Side-chain choices for a nanobody against a Metallosphaera SirA family protein

This site on a SirA family protein from Metallosphaera posed a problem of mixed chemistry. Its largely helical surface put aliphatic side chains among asparagines, arginines and aspartates, so a binder had to cover greasy patches while leaving the nearby polar groups with partners or access to water.

Target sequence: MKILRELEFRREEICGANNPVRIIINTVRELGDCEGIKVKVNDYDWVLTLRNLAEIHDFEVEEGKEENNFLNLIVYKRC

Starting nanobody (VHH) sequence: EVQLVESGGGVVQPGGSLRLSCAASGFVSSIPVMYWYRQAAGIERELIAAILIDGWTEYVDSVKGRFTISRDNSENTMYLQMNSLRAEDTGLYYCATDARTGGRRAKLYWGQGTLVTVSS

Folding the sequences together gives this model.
Amino acid sequence: MKILRELEFRREEICGANNPVRIIINTVRELGDCEGIKVKVNDYDWVLTLRNLAEIHDFEVEEGKEENNFLNLIVYKRC
Amino acid sequence: EVQLVESGGGVVQPGGSLRLSCAASGFVSSIPVMYWYRQAAGIERELIAAILIDGWTEYVDSVKGRFTISRDNSENTMYLQMNSLRAEDTGLYYCATDARTGGRRAKLYWGQGTLVTVSS
């Protein structure tokens, strides 16, 4: 699996209709099989939503360690 | 606690239409996303459609072009317009939501389901 990008989203910096879940899904949707991204987030609601939506998409969400109120994720397209 | 109440289920012929509603109530601080799931007999519950608070929608392939999810954020109500119904669409339809009732973390909440039967 190749990691092609790293993204970070902070709840306090999100405004308007820019939803990190939507950005993450659209980013992964454009990747090839076995390709992924690293994502840092400090809002766990986004993680729950991503996991639920993975059921109807061809991607996986892997949760890593939480550090300083950030959760590290790997979101990748299934091989 | 969040309460979800589905309505609009019933018996319909193949090729027919139904419109399901889901009303959310209770003590909520936000409802960022709402979902429709369905469960046929002997099968695990499956997610079929989702709609985010900004109106962005997602569908499982088997319902694309036939089902339309929508929401009214002012009333915390979600709808599923189901057209061109098929026998395989028969099942118990659940609404669900990731709702925040307090604090930093949302929780997944479920309704009790509304039955849809597609038969001739």

All structures were predicted, and each outcome came from comparing their computed interfaces, with nothing measured.

At the start, the binder's CDR1 lay against target T49 and N52, its CDR2 faced the region around target R22 and R29, and its CDR3 reached toward target Y44 and D45. Each trial was built on the best design so far, the current lead, and compared with it.

Trial 1 made the edit Y59F in CDR2, and predicted binding was essentially unchanged. Tyrosine and phenylalanine both only grazed target I56, so the deleted hydroxyl seemed to have little part in the interface. The starting design remained the current lead.

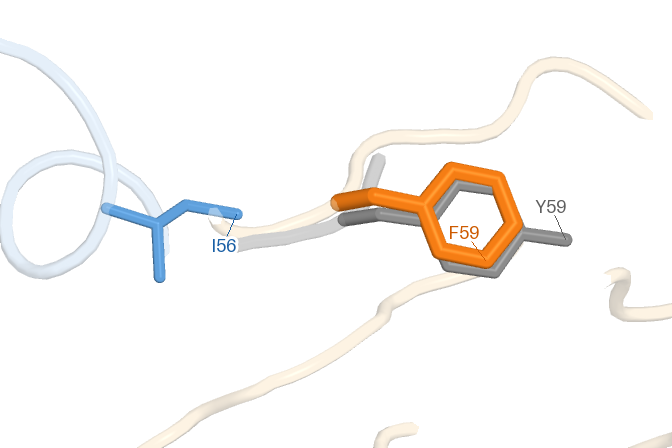
Y59F beside target I56, with the old side chain in gray, the new one in orange and the target in blue. Each close-up shows one of several predicted models, with close polar atoms joined by dashes; the text counts only contacts that most of the models share.

Trial 2 tried Y35H in CDR1, which was predicted to diminish binding. The tyrosine had rested against target N52 and hydrogen-bonded to it, whereas histidine only brushed target T49. Binder Y37 and L47 picked up contacts with N52, but these apparently did not replace what the longer phenol side chain had supplied. The edit was dropped.

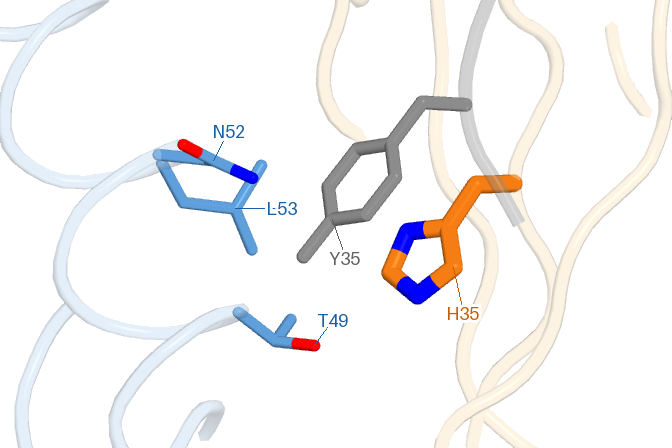
Y35H with target T49, N52 and L53.

With Y35E in trial 3, predicted affinity fell sharply. The variant could not be placed reliably on the target, leaving no new contacts to interpret. Plausibly, a flexible, charged side chain that is costly to bury was a poor substitute for a ring lying against target N52. Tyrosine stayed.

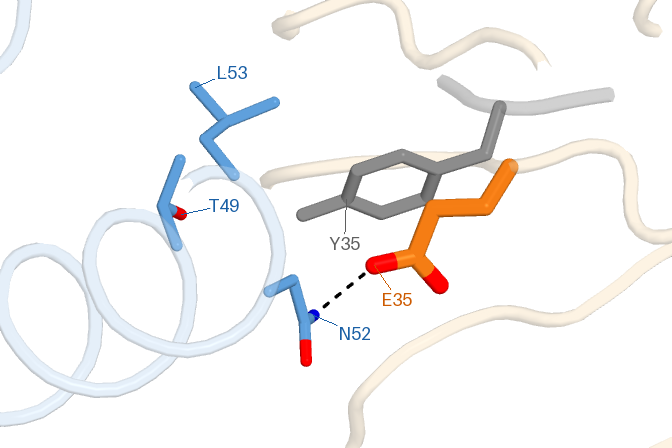
Y35E with target T49, N52 and L53.

Trial 4 reversed a CDR2 charge with E58K, and the predicted effect was negative. Glutamate had formed a salt bridge with target R29 and a hydrogen bond to target H57. Lysine still touched H57 but brought a positive charge near R29, and binder L47 lost its packing on target L53. Turning attraction into repulsion was the likely cost, and the edit was discarded.

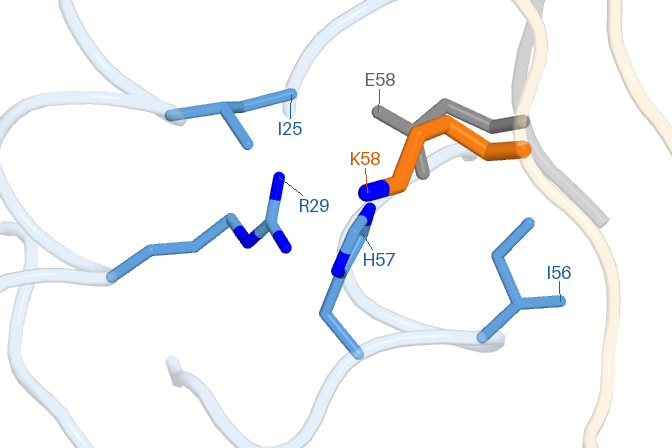
E58K among target I25, R29, I56 and H57.

The Y35T variant of trial 5 was predicted to bind more weakly. Threonine made no lasting contact with the target, probably being too short to reach target N52 as tyrosine had. As with histidine, binder Y37 and L47 engaged N52 instead, and binder A106 lost its backbone hydrogen bond to target D45. The current lead was kept.

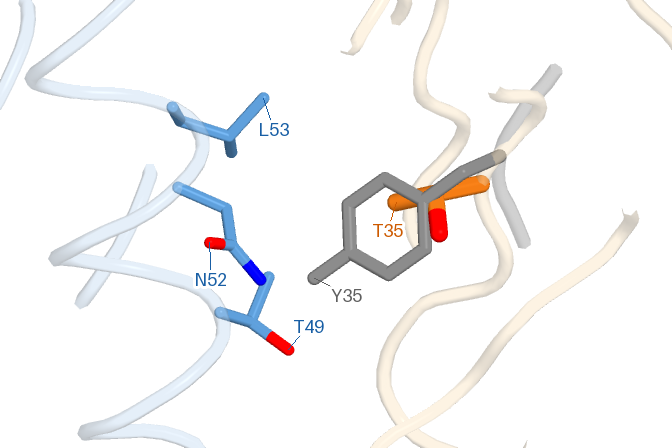
Y35T with target T49, N52 and L53.

Trial 6 introduced R105N in CDR3, with a neutral predicted effect. Arginine had leaned on target Y44, while asparagine found no consistent partner, and the backbone hydrogen bond from binder A106 to target D45 also disappeared. Neither contact seemed to contribute much. The edit was not carried forward.

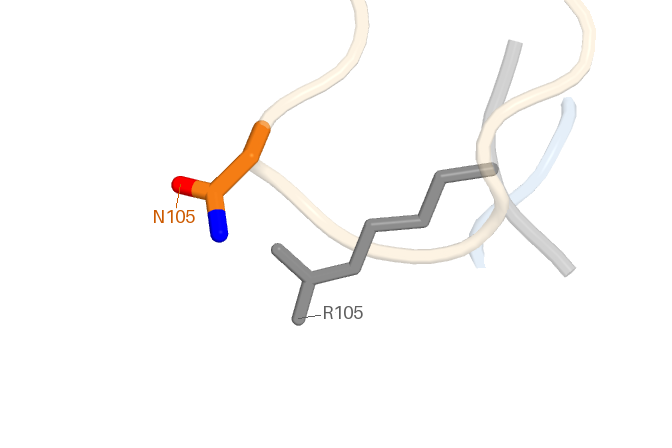
R105N, with the old binder laid onto the new pose and no target residue near enough to draw.

Trial 7 combined D54P/W56P/R104S and was inferior by the score. In CDR2, P54 kept a contact with target A17 but lost the salt bridge to target R22, and P56 touched R22 without reaching target I25 as tryptophan had. In CDR3, S104 gave up only glancing contacts. The CDR2 losses, or proline's backbone restrictions, were plausible causes, though the edits were not separated. None was kept.

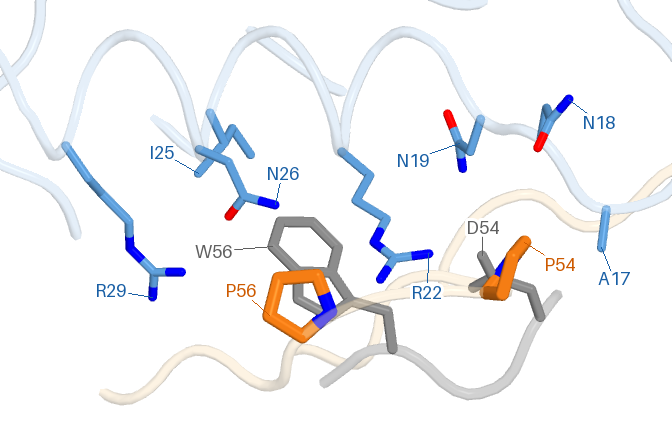
D54P and W56P near target A17, N19, R22 and I25.

In trial 8, D54P/R100S/A106V was predicted to diminish binding greatly, and no dependable pose emerged. The edits removed the side chains that formed salt bridges from binder D54 to target R22 and from binder R100 to target D43 and D45. They also added bulk where binder A106 had sat against D45. Any of these could have contributed, and the set was rejected.

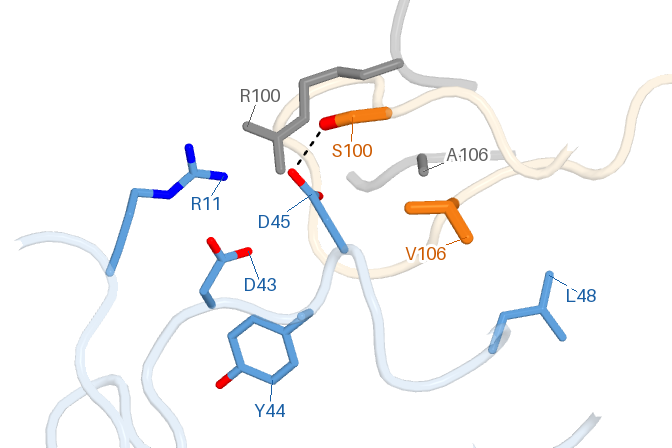
R100S and A106V with target R11, D43, Y44, D45 and L48.

Trial 9, R104H, left predicted affinity about where it was. Arginine had only skimmed target Y44, D45 and N69, and histidine held no steady contact. In this pose there seemed little to lose at that position, and the current lead stood.

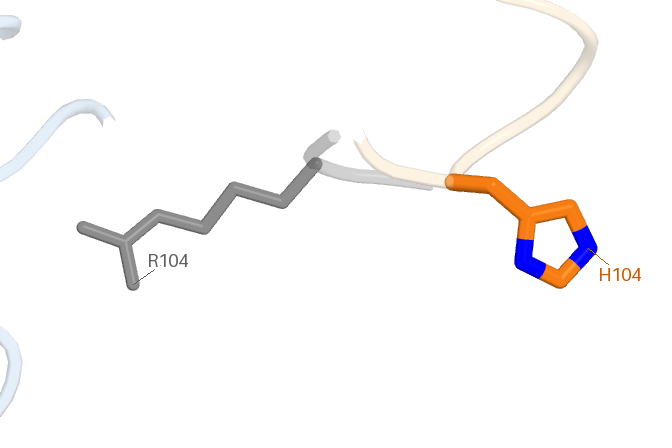
R104H, with the old binder superimposed on the new pose and no target residue within drawing range.

Predicted affinity fell with W56E in trial 10. The tryptophan had lain across target R22 and I25. Glutamate formed a salt bridge with R22 but gave up that packing. An exposed ion pair competes with water, and here it was apparently worth less than a broad ring covering the arginine and its aliphatic neighbor. Tryptophan was retained.

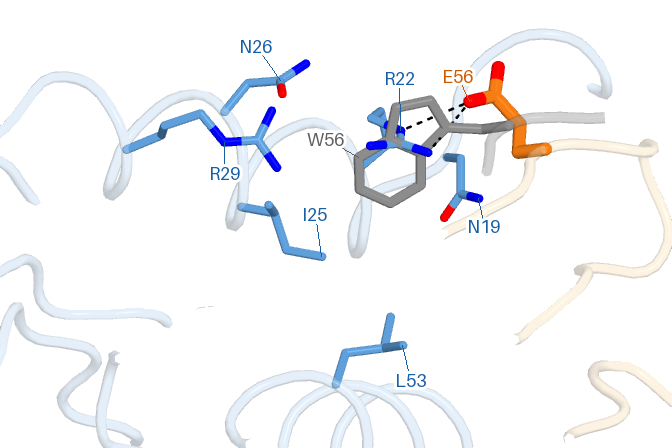
W56E with target N19, R22, I25, R29 and L53.

Trial 11 reversed a CDR3 charge with R104D and came out about level by the score. Aspartate made no persistent contact in place of arginine's faint ones with target Y44, D45 and N69. Tolerance of either charge suggested that the position mostly faced solvent in the starting design, which remained the current lead.

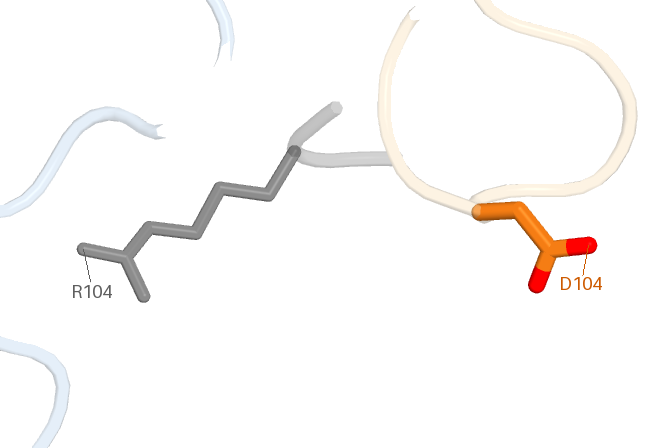
R104D, with the old binder overlaid on the new pose and no target residue close enough to show.

Trial 12 made the CDR3 edit L108Q, which was predicted to boost binding. Both side chains only brushed target L48 and N52. Elsewhere, binder W56 replaced binder L47 against target L53, and binder A106 lost its contacts with target D45. These shifts did not clearly explain the gain. The L108Q variant became the current lead.

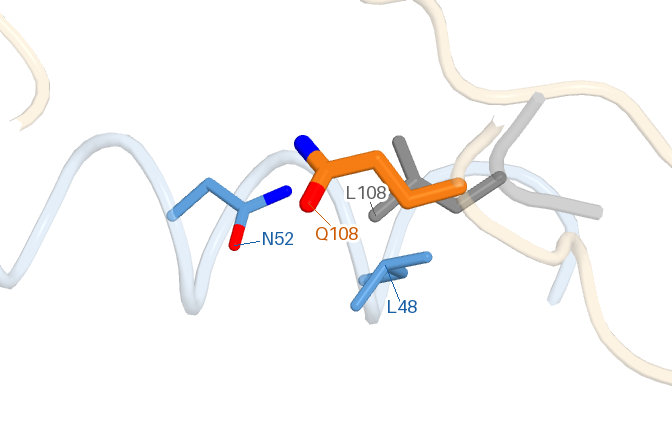
L108Q beside target L48 and N52.

With D98H in trial 13, predicted affinity rose. This CDR3 aspartate had touched target L48 and hydrogen-bonded to target T49 and N52. Histidine hydrogen-bonded to target D45 and T49 and packed against both, as well as L48. Replacing a negative charge near D45 with a ring able to donate a hydrogen bond probably helped, even though salt bridges from binder R100 to target D45 and from binder R105 to target E63 were lost. D98H joined L108Q in the current lead.

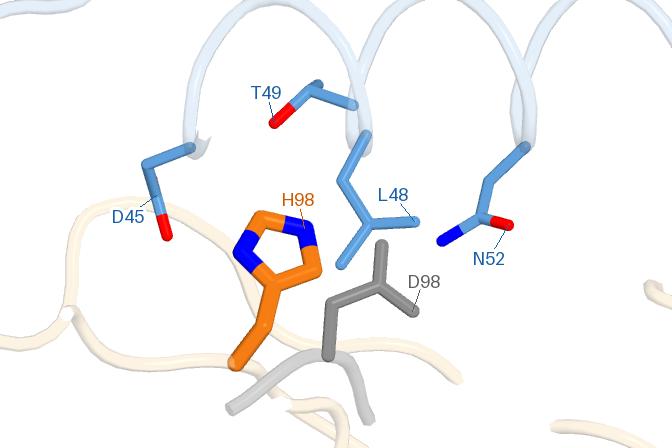
D98H with target D45, L48, T49 and N52.

Trial 14 tested E58Y/H98N/R104V, and the predicted effect was negative. Y58 lay against target I25, L53 and H57 but lacked the salt bridge to target R29 and the hydrogen bond to H57. N98 kept histidine's hydrogen bonds with less packing. Binder R104, previously peripheral, had by now gained a backbone hydrogen bond with target Y44, packing on Y44 and N69, and a salt bridge to target E66, none of which valine retained. The loss could not be assigned to one edit, and all were dropped.

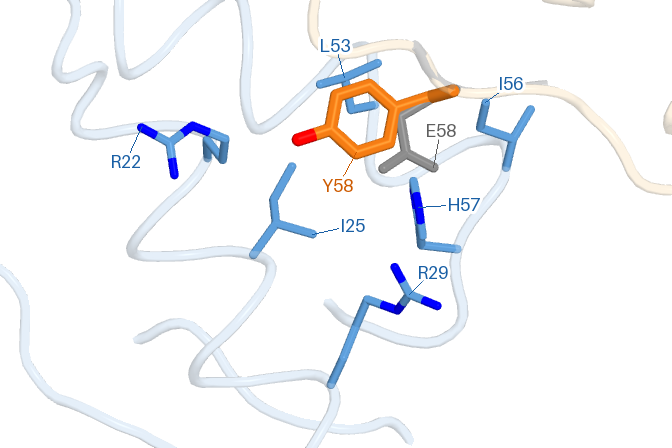
E58Y among target I25, R29, L53 and H57.

The P32F/L52S/E58Q variant of trial 15 was predicted to bind more tightly. In CDR1, proline had touched target A17, whereas phenylalanine settled against target N19, V21, W46 and T49. In CDR2, serine replaced a loosely engaged leucine and hydrogen-bonded to N19, as binder D54 now did too. Q58 exchanged the salt bridge with target R29 for a hydrogen bond and kept its contacts with target H57 and L53. Added aromatic burial and better polar pairing were both plausible contributors, but no edit was isolated. All three entered the current lead.

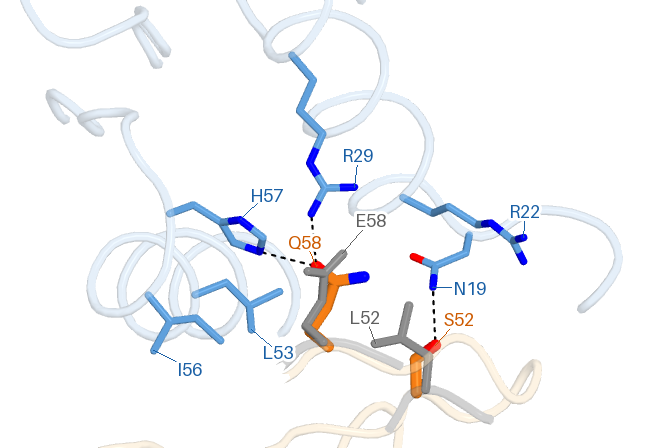
L52S and E58Q with target N19, R22, R29, L53 and H57.

Trial 16, S52F/H98D/K107V, was inferior by the score. F52 traded the hydrogen bond to target N19 for packing on target V21, T49 and L53. D98 lost histidine's contacts with target D45, and binder R104 lost its backbone bond to target Y44. Binder position 107 hardly met target L48 with either side chain. Undoing D98H probably contributed, given trial 13, but the roles of the other edits were unresolved. The current lead was unchanged.

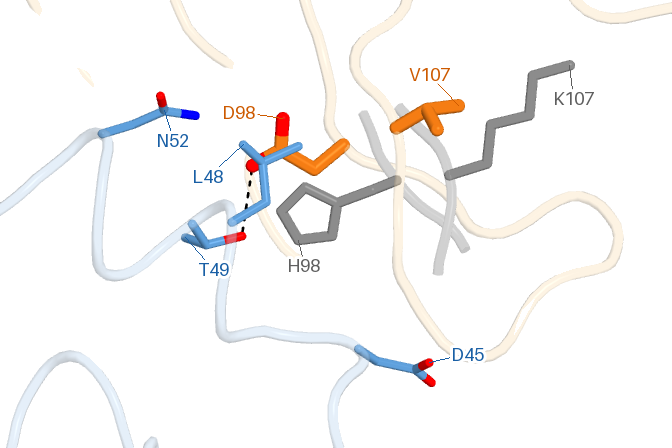
H98D and K107V with target D45, L48, T49 and N52.

In trial 17, W56M/H98F/R100T made predicted affinity fall steeply, and the pose was too uncertain to read. The edits removed the indole covering target V21, R22 and I25, the ring nitrogens available to target D45 and T49, and an arginine that had touched target R11 despite their like charges. Losing packing and hydrogen bonds together may have been too much. The variant was set aside.

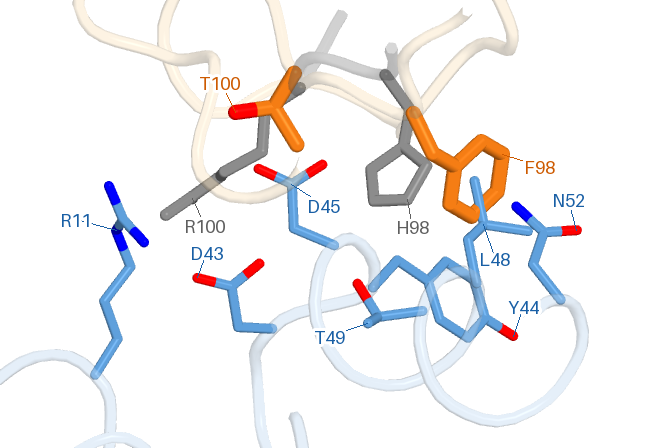
H98F and R100T, with the variant laid onto the earlier design's pose, near target R11, D43, D45 and T49.

Trial 18 tried Y35L, and the predicted effect was strongly negative. Leucine scarcely reached target N52 and had no hydroxyl to bond with it. Binder F32 also came away from target N19, V21 and T49, which suggested that the tyrosine helped seat other parts of CDR1. Hydrophobic bulk alone appeared insufficient, and Y35 was kept.

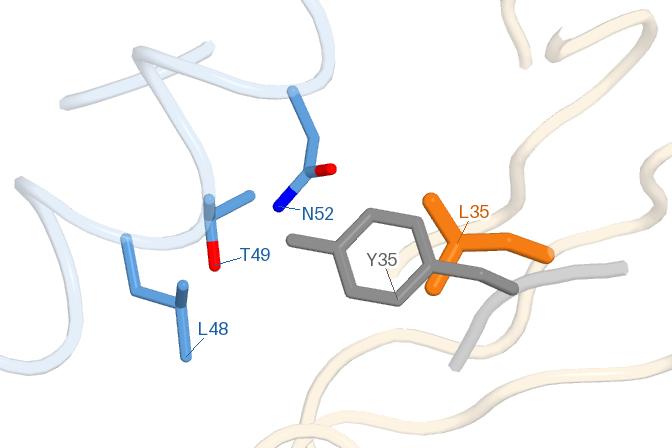
Y35L with target L48, T49 and N52.

Trial 19 made the CDR3 edit A99S, with no appreciable change in predicted binding. Alanine and serine each only grazed target D45, so the added hydroxyl found no evident use. Binder R104 lost its backbone hydrogen bond with target Y44 at little apparent cost. The edit was not adopted.

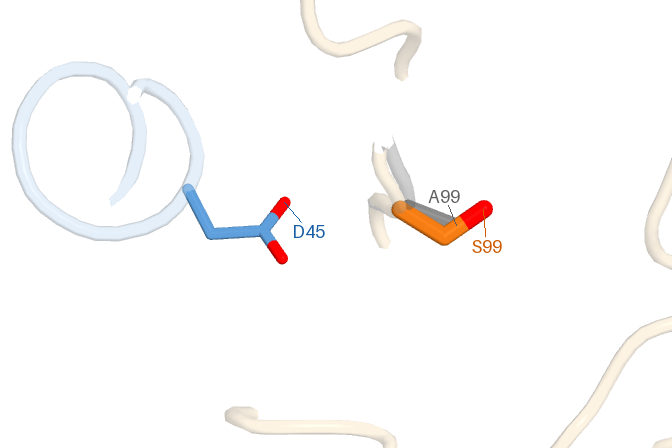
A99S beside target D45.

The best design overall was that of trial 15, carrying P32F/L52S/E58Q/D98H/L108Q relative to the start. It was predicted to bind far more tightly than the starting nanobody, and its interface was modelled with confidence.

Final sequence: EVQLVESGGGVVQPGGSLRLSCAASGFVSSIFVMYWYRQAAGIERELIAAISIDGWTQYVDSVKGRFTISRDNSENTMYLQMNSLRAEDTGLYYCATHARTGGRRAKQYWGQGTLVTVSS

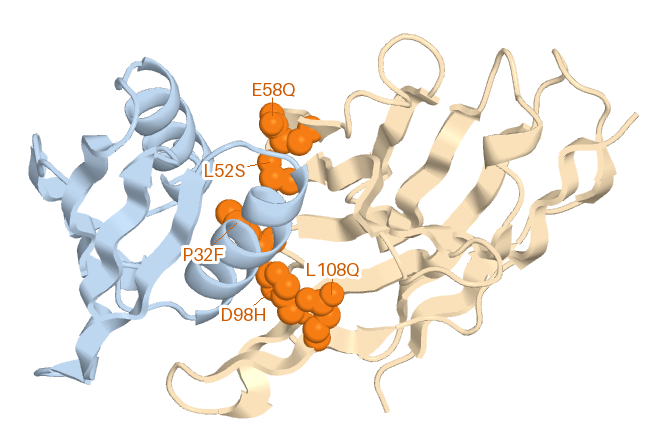
The whole final complex, with the target in pale blue, the binder in pale orange and the side chains that differ from the start as orange spheres.

Taken together, the predictions favored aromatic rings on the target's helices, supported by well-matched hydrogen bonds. The clearest preferences, each backed by a single edit or more, were for tyrosine at binder position 35 against target N52, tryptophan at 56 over target R22 and I25, and histidine at 98 against target D45, L48 and T49. Glutamine was preferred to leucine at binder position 108 and hydrogen-bonded to target N52 in the final model, although that bond was absent when the edit first appeared.

Binder F32, S52 and Q58 were favored as a group, providing a ring against target V21 and W46, a small polar partner for target N19, and hydrogen bonds to target R29 and H57. The best design also kept binder D54 paired with target R22, though that residue was never changed alone. The single edits tried at binder positions 59, 99, 104 and 105 made little difference, with the caution that R104 became more engaged in later designs.

The predictions disfavored replacing binder Y35 with smaller side chains, placing a positive charge beside target R29, and trading the packing of binder W56 for a salt bridge. They also went against the combinations that put proline into CDR2 or removed binder H98.